# Nanobody mutations at the surface of a citrate lyase acyl carrier protein

The target is the citrate lyase acyl carrier protein from Bacillota, the small subunit that holds acyl intermediates during citrate cleavage. The site considered here combines helical residues (Gln38, Phe39, Glu42, Ile43, Ser46, Asp70, Cys71 and Ile73) with loop residues (Ser14, Ser15, Val34, Val35 and Lys66 to Ile69). All structures and binding outcomes described here are computed, not measured.

Target sequence: MKILNTAVAGTLESSDVYVKVEPSDTLEISIESVVYNQFAEEIRASVESVLNELGVESGKISINDKGAIDCVIQARVETAIKRAGGNH

Starting nanobody sequence: QVQLQESGGGLVQAGGSLRLSCAASGNVDSDNPYGWYRQAPGKEREFVAAITSNGSAGYADSVKGRFTISRDNAKNTVYLQMNSLKPEDTAVYYCASIHNYYWGQGTQVTVSS

Here is the predicted structure of the unmutated complex.
């Protein structure tokens, strides 16, 4: 899949994650989290797992995590990417 | 498969303290991080605290300085020490295994004014 448009998913509410995706020629993952110092690598791995599963090779993925468990992070990233495809 | 059982909830006066426990059993992985979440009647579940396998802890802003998460890997148990409790802390508290999304059944905490 390709990130063709800017899209968002999720919320900034507690136990959720807010995901923004934007078109880019490079692949960039930017992470903010209430538990960043403890969990940044694990959050990145969860995001990368979704990107690999969907075949996304480029784009800017911005994560603002408010304490979400891994399956919520993955669900919001997938939703944002699907919204960013626009036509399908 | 992992099972999580919370205990230690109850009724406490505002300003008081409680210590919650979460016992993990089954095929427990010592590298698994754990978290505490809570849900009050009519509200969405919210994040409270999380702890890595190495003991590094993070907290929601609403509980920083009042709550302490800790773990005892020898006992496969995670704790939540709750001090300076407020009526707003009234909720069912859930323990969660963060990587593999196992949840406990919850323990009720009620803080009277």
């Amino acid at each position: 899949m390709k990130i063709l448009n800017t899209a968002v998913a999720g919320t900034l509410e507690s136990s959720d994650v807010y995901v923004k995706v934007e078109p880019s020629d490079t692949l960039e993952i930017s992470i903010e989290s209430v538990v960043y110092n403890q969990f940044a690598e694990e959050i990145r791995a969860s995001v990368e797992s979704v990107l690999n599963e969907l075949g996304v090779e480029s784009g800017k993925i911005s994560i603002n995590d408010k304490g979400a468990i891994d399956c919520v992070i993955q669900a919001r990233v997938e939703t944002a990417i699907k919204r960013a495809g626009g036509n399908h | 498969q992992v099972q999580l059982q919370e205990s230690g909830g109850g009724l406490v006066q505002a300003g008081g303290s409680l210590r919650l426990s979460c016992a993990a059993s089954g095929n427990v992985d010592s590298d698994n991080p754990y978290g505490w979440y809570r849900q009050a009647p009519g509200k969405e579940r919210e994040f409270v605290a999380a702890i890595t396998s190495n003991g590094s802890a993070g907290y929601a802003d609403s509980v920083k300085g009042r709550f302490t998460i800790s773990r005892d890997n020898a006992k496969n148990t995670v704790y939540l020490q709750m001090n300076s409790l407020k009526p707003e802390d009234t909720a069912v508290y859930y323990c969660a295994s963060i990587h593999n999304y196992y949840w406990g059944q919850g323990t009720q905490v009620t803080v009277s004014s």

Residues are numbered sequentially along each chain, not by an antibody scheme. Each round mutates the incumbent, the best design so far, and is judged against it. The first incumbent is the starting nanobody, which cannot be placed on the target with confidence.

## CDR2 and accompanying positions

In round 1, Thr52Asn in the binder's CDR2 is predicted to diminish binding. One small polar side chain replaces another, and neither version has a reliable pose from which to read contacts. The mutation is dropped.

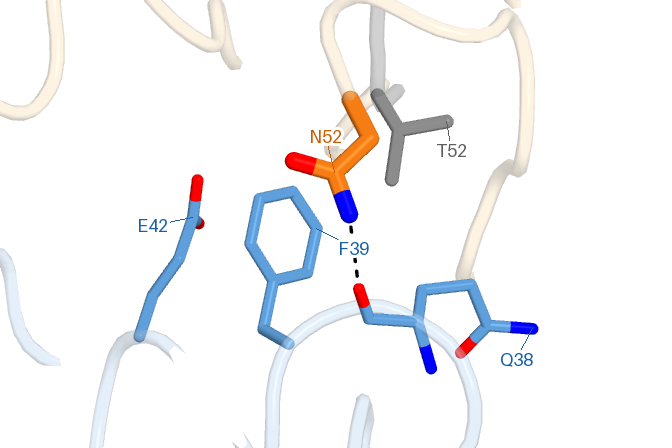
Thr52Asn with target Gln38, Phe39 and Glu42, showing the old side chain in gray, the new one in orange and target residues in blue. Each close-up shows one of several predicted models, with close polar atoms joined by dashes; the description keeps to bonds found in a majority of the models.

Round 2 combines Ile51Phe and Gly58His in CDR2 with Tyr101Ile in CDR3, and predicted binding falls. CDR2 gains two rings while CDR3 loses one, but the placement stays uncertain and no single mutation can be blamed.

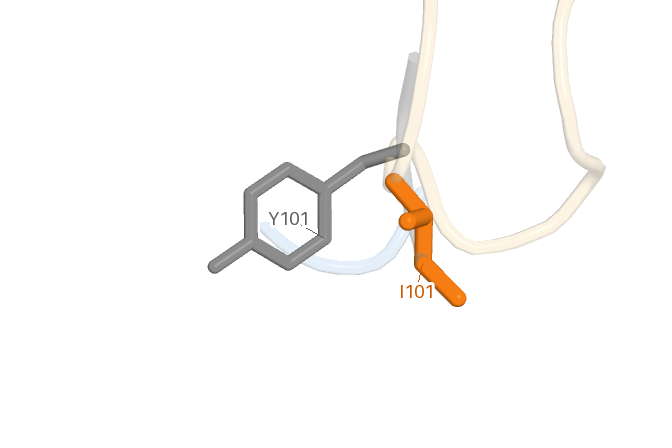
Tyr101Ile, with the old binder laid onto the new pose and no target residue near enough to draw.

Ala57Asn, in round 3, is also expected to diminish binding. The amide could donate and accept hydrogen bonds that a methyl group cannot, yet no dependable interface emerges.

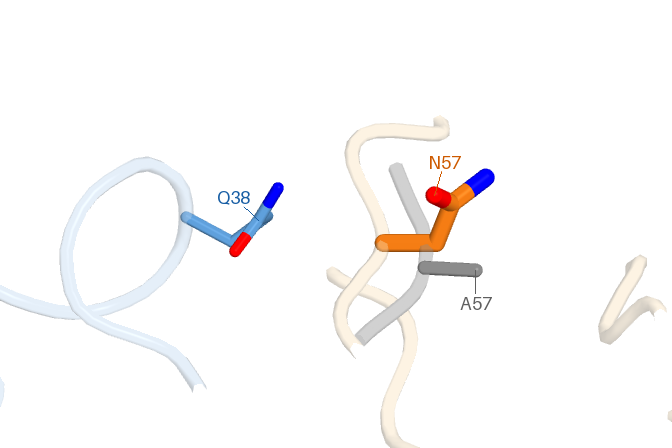
Ala57Asn with target Gln38.

Round 4 introduces Tyr59Thr, which lowers predicted binding. This CDR2 position keeps a hydroxyl and loses its aromatic ring. With both poses in doubt, contacts offer no explanation.

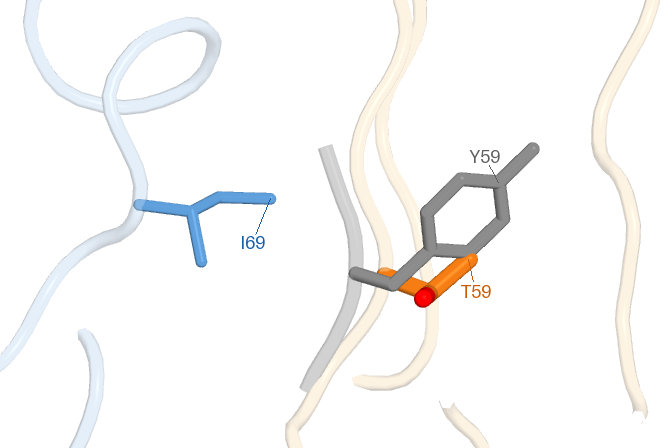
Tyr59Thr with target Ile69, the old binder laid onto the new pose.

For Ile51Val in round 5, the prediction is again diminished binding. Trimming one carbon preserves a branched, hydrophobic side chain but leaves the binder's position unresolved.

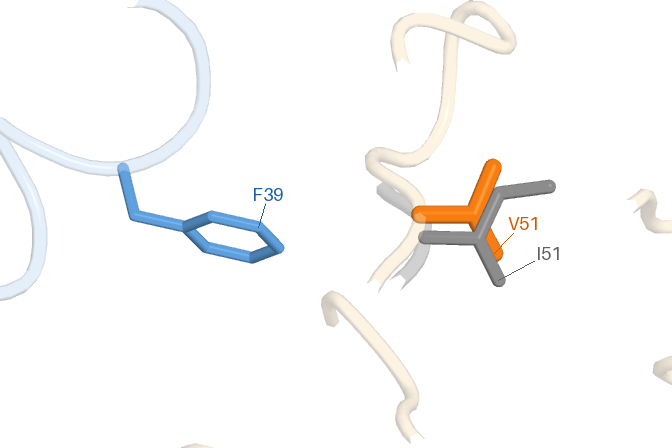
Ile51Val with target Phe39.

Round 6 makes Ser56Trp in CDR2, and modelled binding declines. An indole offers far more packing surface than serine, but there is no credible sign that it finds a partner.

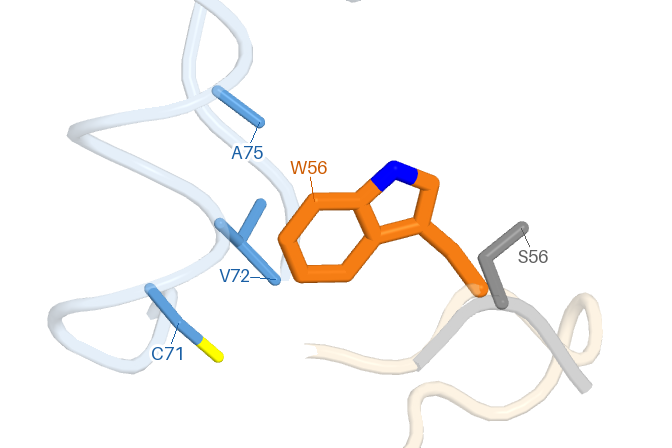
Ser56Trp with target Cys71, Val72 and Ala75, the old binder laid onto the new pose.

Tyr59Ser, in round 7, is predicted to diminish binding. Like threonine, serine removes the ring without settling the pose, so the starting tyrosine is preferred to both small alcohols.

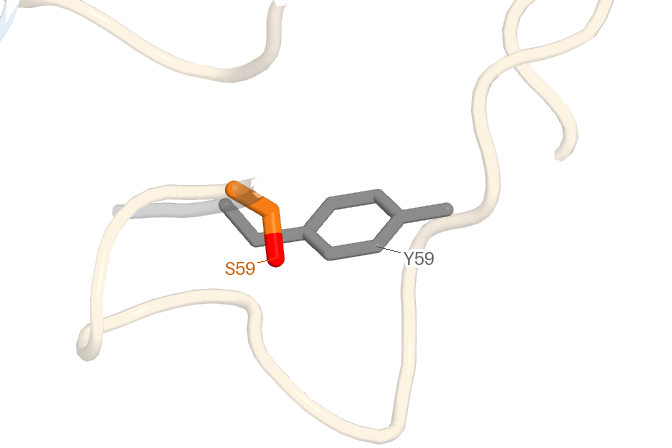
Tyr59Ser, with no target residue near enough to draw.

Round 8 joins Thr52Tyr, Ser56Gln and Tyr59Trp, and the set reduces expected binding. All three enlarge CDR2 side chains. Their separate effects are unknown, and the complex remains poorly defined.

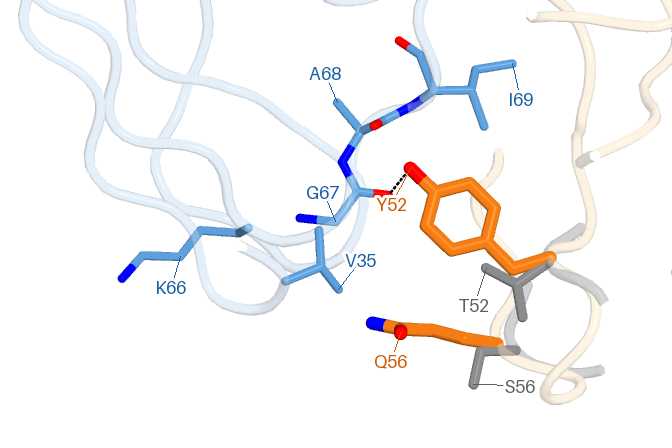
Thr52Tyr and Ser56Gln with target Val35 and Lys66 to Ile69, the old binder laid onto the new pose.

With Ser56Leu in round 9, predicted binding drops. An aliphatic side chain, like the earlier indole, does less well than serine here, though no trustworthy contacts show why.

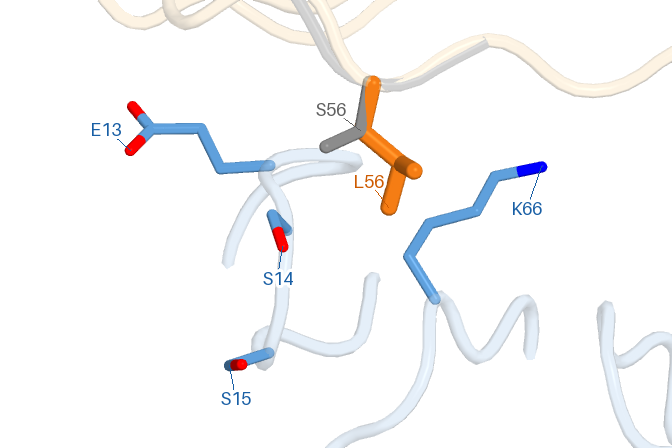
Ser56Leu with target Glu13, Ser14, Ser15 and Lys66, the old binder laid onto the new pose.

Round 10 brings Gly58Phe, which is computed to diminish binding. It adds bulk and restricts the backbone, again without a convincing pose. The starting nanobody is still the incumbent.

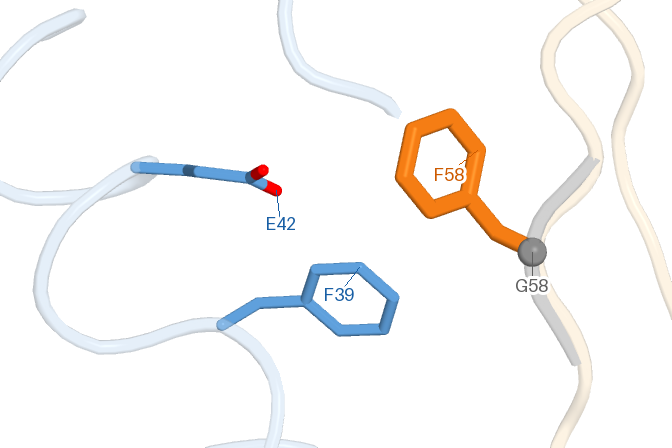
Gly58Phe with target Phe39 and Glu42, the old binder laid onto the new pose.

In round 11, Ala57Gly is predicted to boost binding greatly. The binder now has a well-defined pose, in which the backbone of Gly57 forms a hydrogen bond with target Gln38. Elsewhere, binder Ile98 rests against target Phe39 and Ile69, and binder Tyr101 against target Cys71.

Glycine can adopt backbone angles that are costly for alanine or asparagine, so it may let CDR2 settle against the target. This is an inference, since the alanine version has no reliable contacts for comparison. Ala57Gly is carried forward.

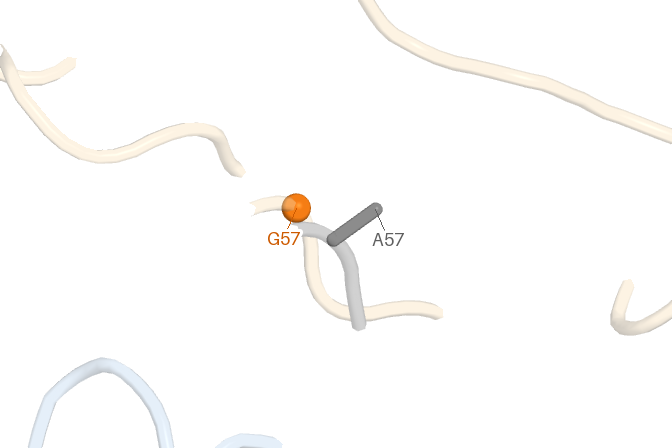
Ala57Gly, with no target residue near enough to draw.

## CDR2 and CDR3 at the target's helices

Round 12 applies Ile51Met, Gly57Leu and Tyr101Met, which together are predicted to diminish binding sharply. In the incumbent, Ile51 grazes target Phe39, Gly57 bonds to target Gln38 and Tyr101 lies against target Cys71. The variant can no longer be placed with confidence.

Losing the glycine is a plausible cause given round 11, but the two flexible methionines may also contribute. All three mutations are discarded.

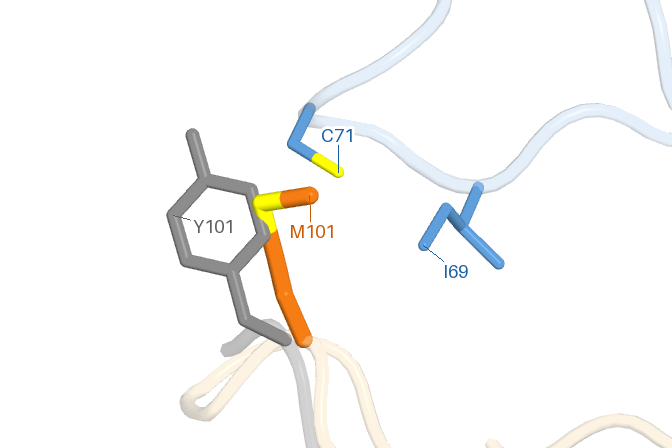
Tyr101Met with target Ile69 and Cys71, the variant laid onto the earlier design's pose.

Ile98Trp, the CDR3 mutation of round 13, gives a large predicted boost to binding. Isoleucine contacts target Phe39 and Ile69 and makes a main-chain hydrogen bond with the backbone of target Asp70. Tryptophan keeps these interactions and extends its packing to target Glu42, Ile43, Asp70 and Ile73. It also adds a hydrogen bond to the backbone of target Ala68.

The likely explanation is that the indole fills a largely hydrophobic space between the helices that isoleucine only partly occupies. Its ring NH is also a hydrogen bond donor, which suits a surface where nonpolar side chains lie beside backbone carbonyls. Binder Phe47 stops packing against target Ser15, a loss that appears to be outweighed. The variant becomes the incumbent.

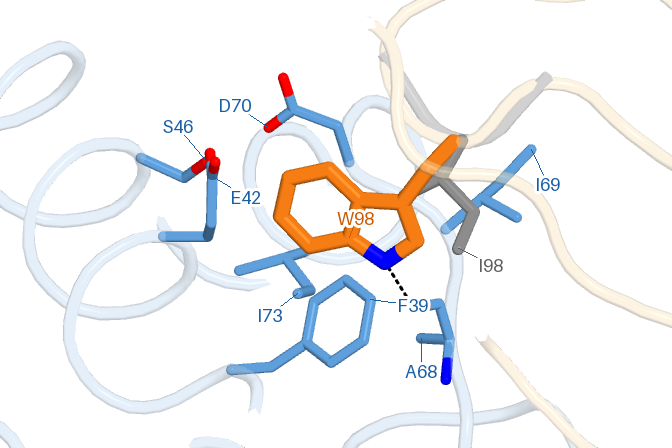
Ile98Trp with target Phe39, Glu42, Ser46, Ala68, Ile69, Asp70 and Ile73.

Round 14 combines Thr52Asn, Ser56Gly and Tyr101Gly, and the trio is predicted to boost binding. Thr52 lies against target Gln38 and Phe39, whereas Asn52 keeps the Phe39 contact and forms a hydrogen bond to the Gln38 backbone. Position 56 only brushes Gln38, as either serine or glycine. Tyr101 leans on target Ile69 and Cys71, while Gly101 retains just a marginal contact with Ile69.

The new hydrogen bond may help, as may the added backbone freedom, but none of the three is isolated in this background. Thr52Asn alone lowered predicted binding in round 1, so any benefit from it seems to depend on the surrounding sequence. The tyrosine's packing is dispensable, at least in this combination. All three mutations are retained.

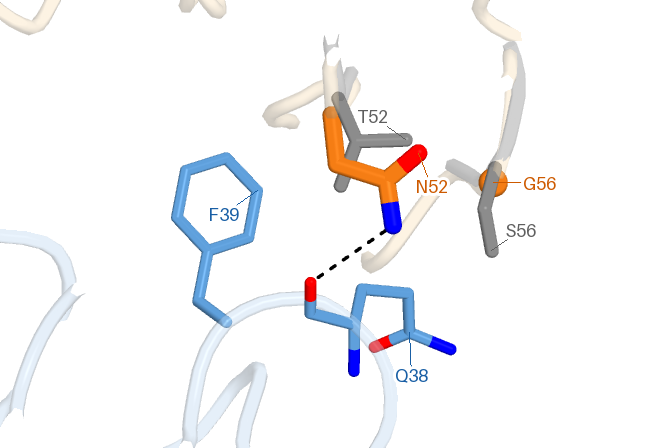
Thr52Asn and Ser56Gly with target Gln38 and Phe39.

## CDR1 and CDR3 around target Phe39

In round 15, Pro33Ser in CDR1 leaves predicted binding essentially unchanged. Serine sits against target Phe39 as proline does, although binder His99 loses its hydrogen bond to target Asp70. This suggests that the proline ring is not essential and that this hydrogen bond is not decisive alone. The incumbent keeps Pro33.

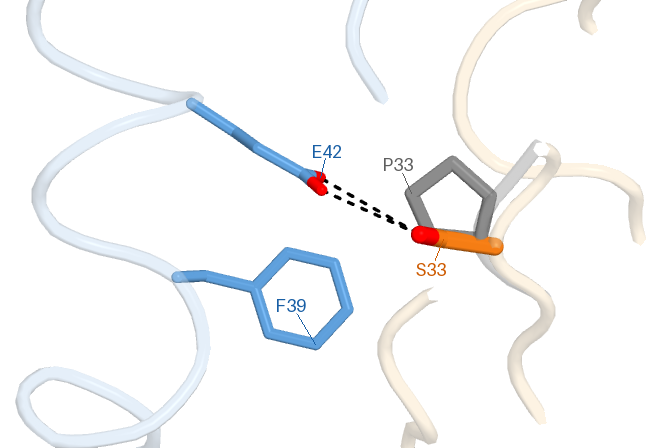
Pro33Ser with target Phe39 and Glu42.

Round 16 brings together Pro33His, Gly57Leu and Trp98Lys, and predicted binding is greatly diminished. His33 still contacts target Phe39, and Leu57 still makes the backbone hydrogen bond to target Gln38, so that bond does not strictly require glycine. Lys98 preserves the hydrogen bonds to the backbones of target Ala68 and Asp70, but of the tryptophan's packing only the Phe39 contact remains. Binder His99 gains packing against target Asp70 and loses its hydrogen bond to target Glu42.

A slender, charged lysine probably cannot fill the space as the indole does, even with acidic residues nearby. That reading agrees with round 13, although the other two mutations may share the blame. The set is rejected.

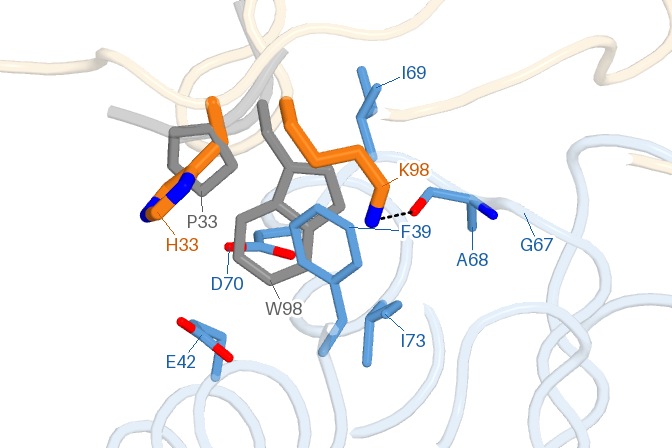
Trp98Lys and Pro33His with target Phe39, Glu42, Gly67 to Asp70, and Ile73.

## The whole interface

The best design is the incumbent from round 14, carrying Thr52Asn, Ser56Gly, Ala57Gly, Ile98Trp and Tyr101Gly. It has a confidently modelled interface and is predicted to bind far better than the starting nanobody.

Final nanobody sequence: QVQLQESGGGLVQAGGSLRLSCAASGNVDSDNPYGWYRQAPGKEREFVAAINSNGGGGYADSVKGRFTISRDNAKNTVYLQMNSLKPEDTAVYYCASWHNGYWGQGTQVTVSS

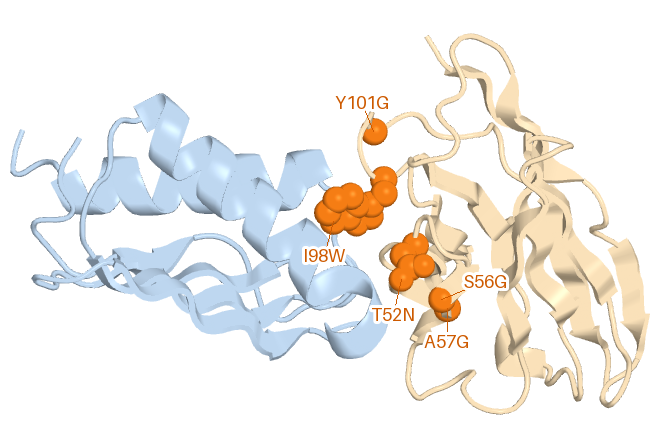
The final complex, with the target in pale blue, the binder in pale orange and side chains that differ from the start as orange spheres.

The predictions favor a binder that surrounds target Phe39 and reaches across to Ile69. Position 98 is best served by tryptophan, whose broad ring packs between the helices and can donate a hydrogen bond to the backbone of target Ala68. Binder Pro33, Ala50 and Asn52 also meet Phe39, with serine tolerated at position 33. Beside target Gln38, the preference is for glycine at 57 and, in the company of Gly56 and Gly101, asparagine at 52. Binder His99 supplies a polar partner for target Glu42 and Asp70.

Framework residues, none of them varied, cover the target's loops. Binder Tyr37 packs against target Ser15 and Ile69 and bonds to the Gly67 backbone, while binder Trp103 also rests on Ile69. Binder Phe47 lies against target Val34, Val35 and Gly67, and the backbones of binder Arg45 and Phe47 bond to target Ser15 and Ser14, respectively.

The predictions argue against side chains at position 57 and against isoleucine or lysine in place of Trp98, though leucine at 57 and lysine at 98 appear only in combinations. Extra bulk at positions 56 and 58 and small alcohols at 59 are also disfavored, but that evidence comes from designs with uncertain poses and says less about this particular surface.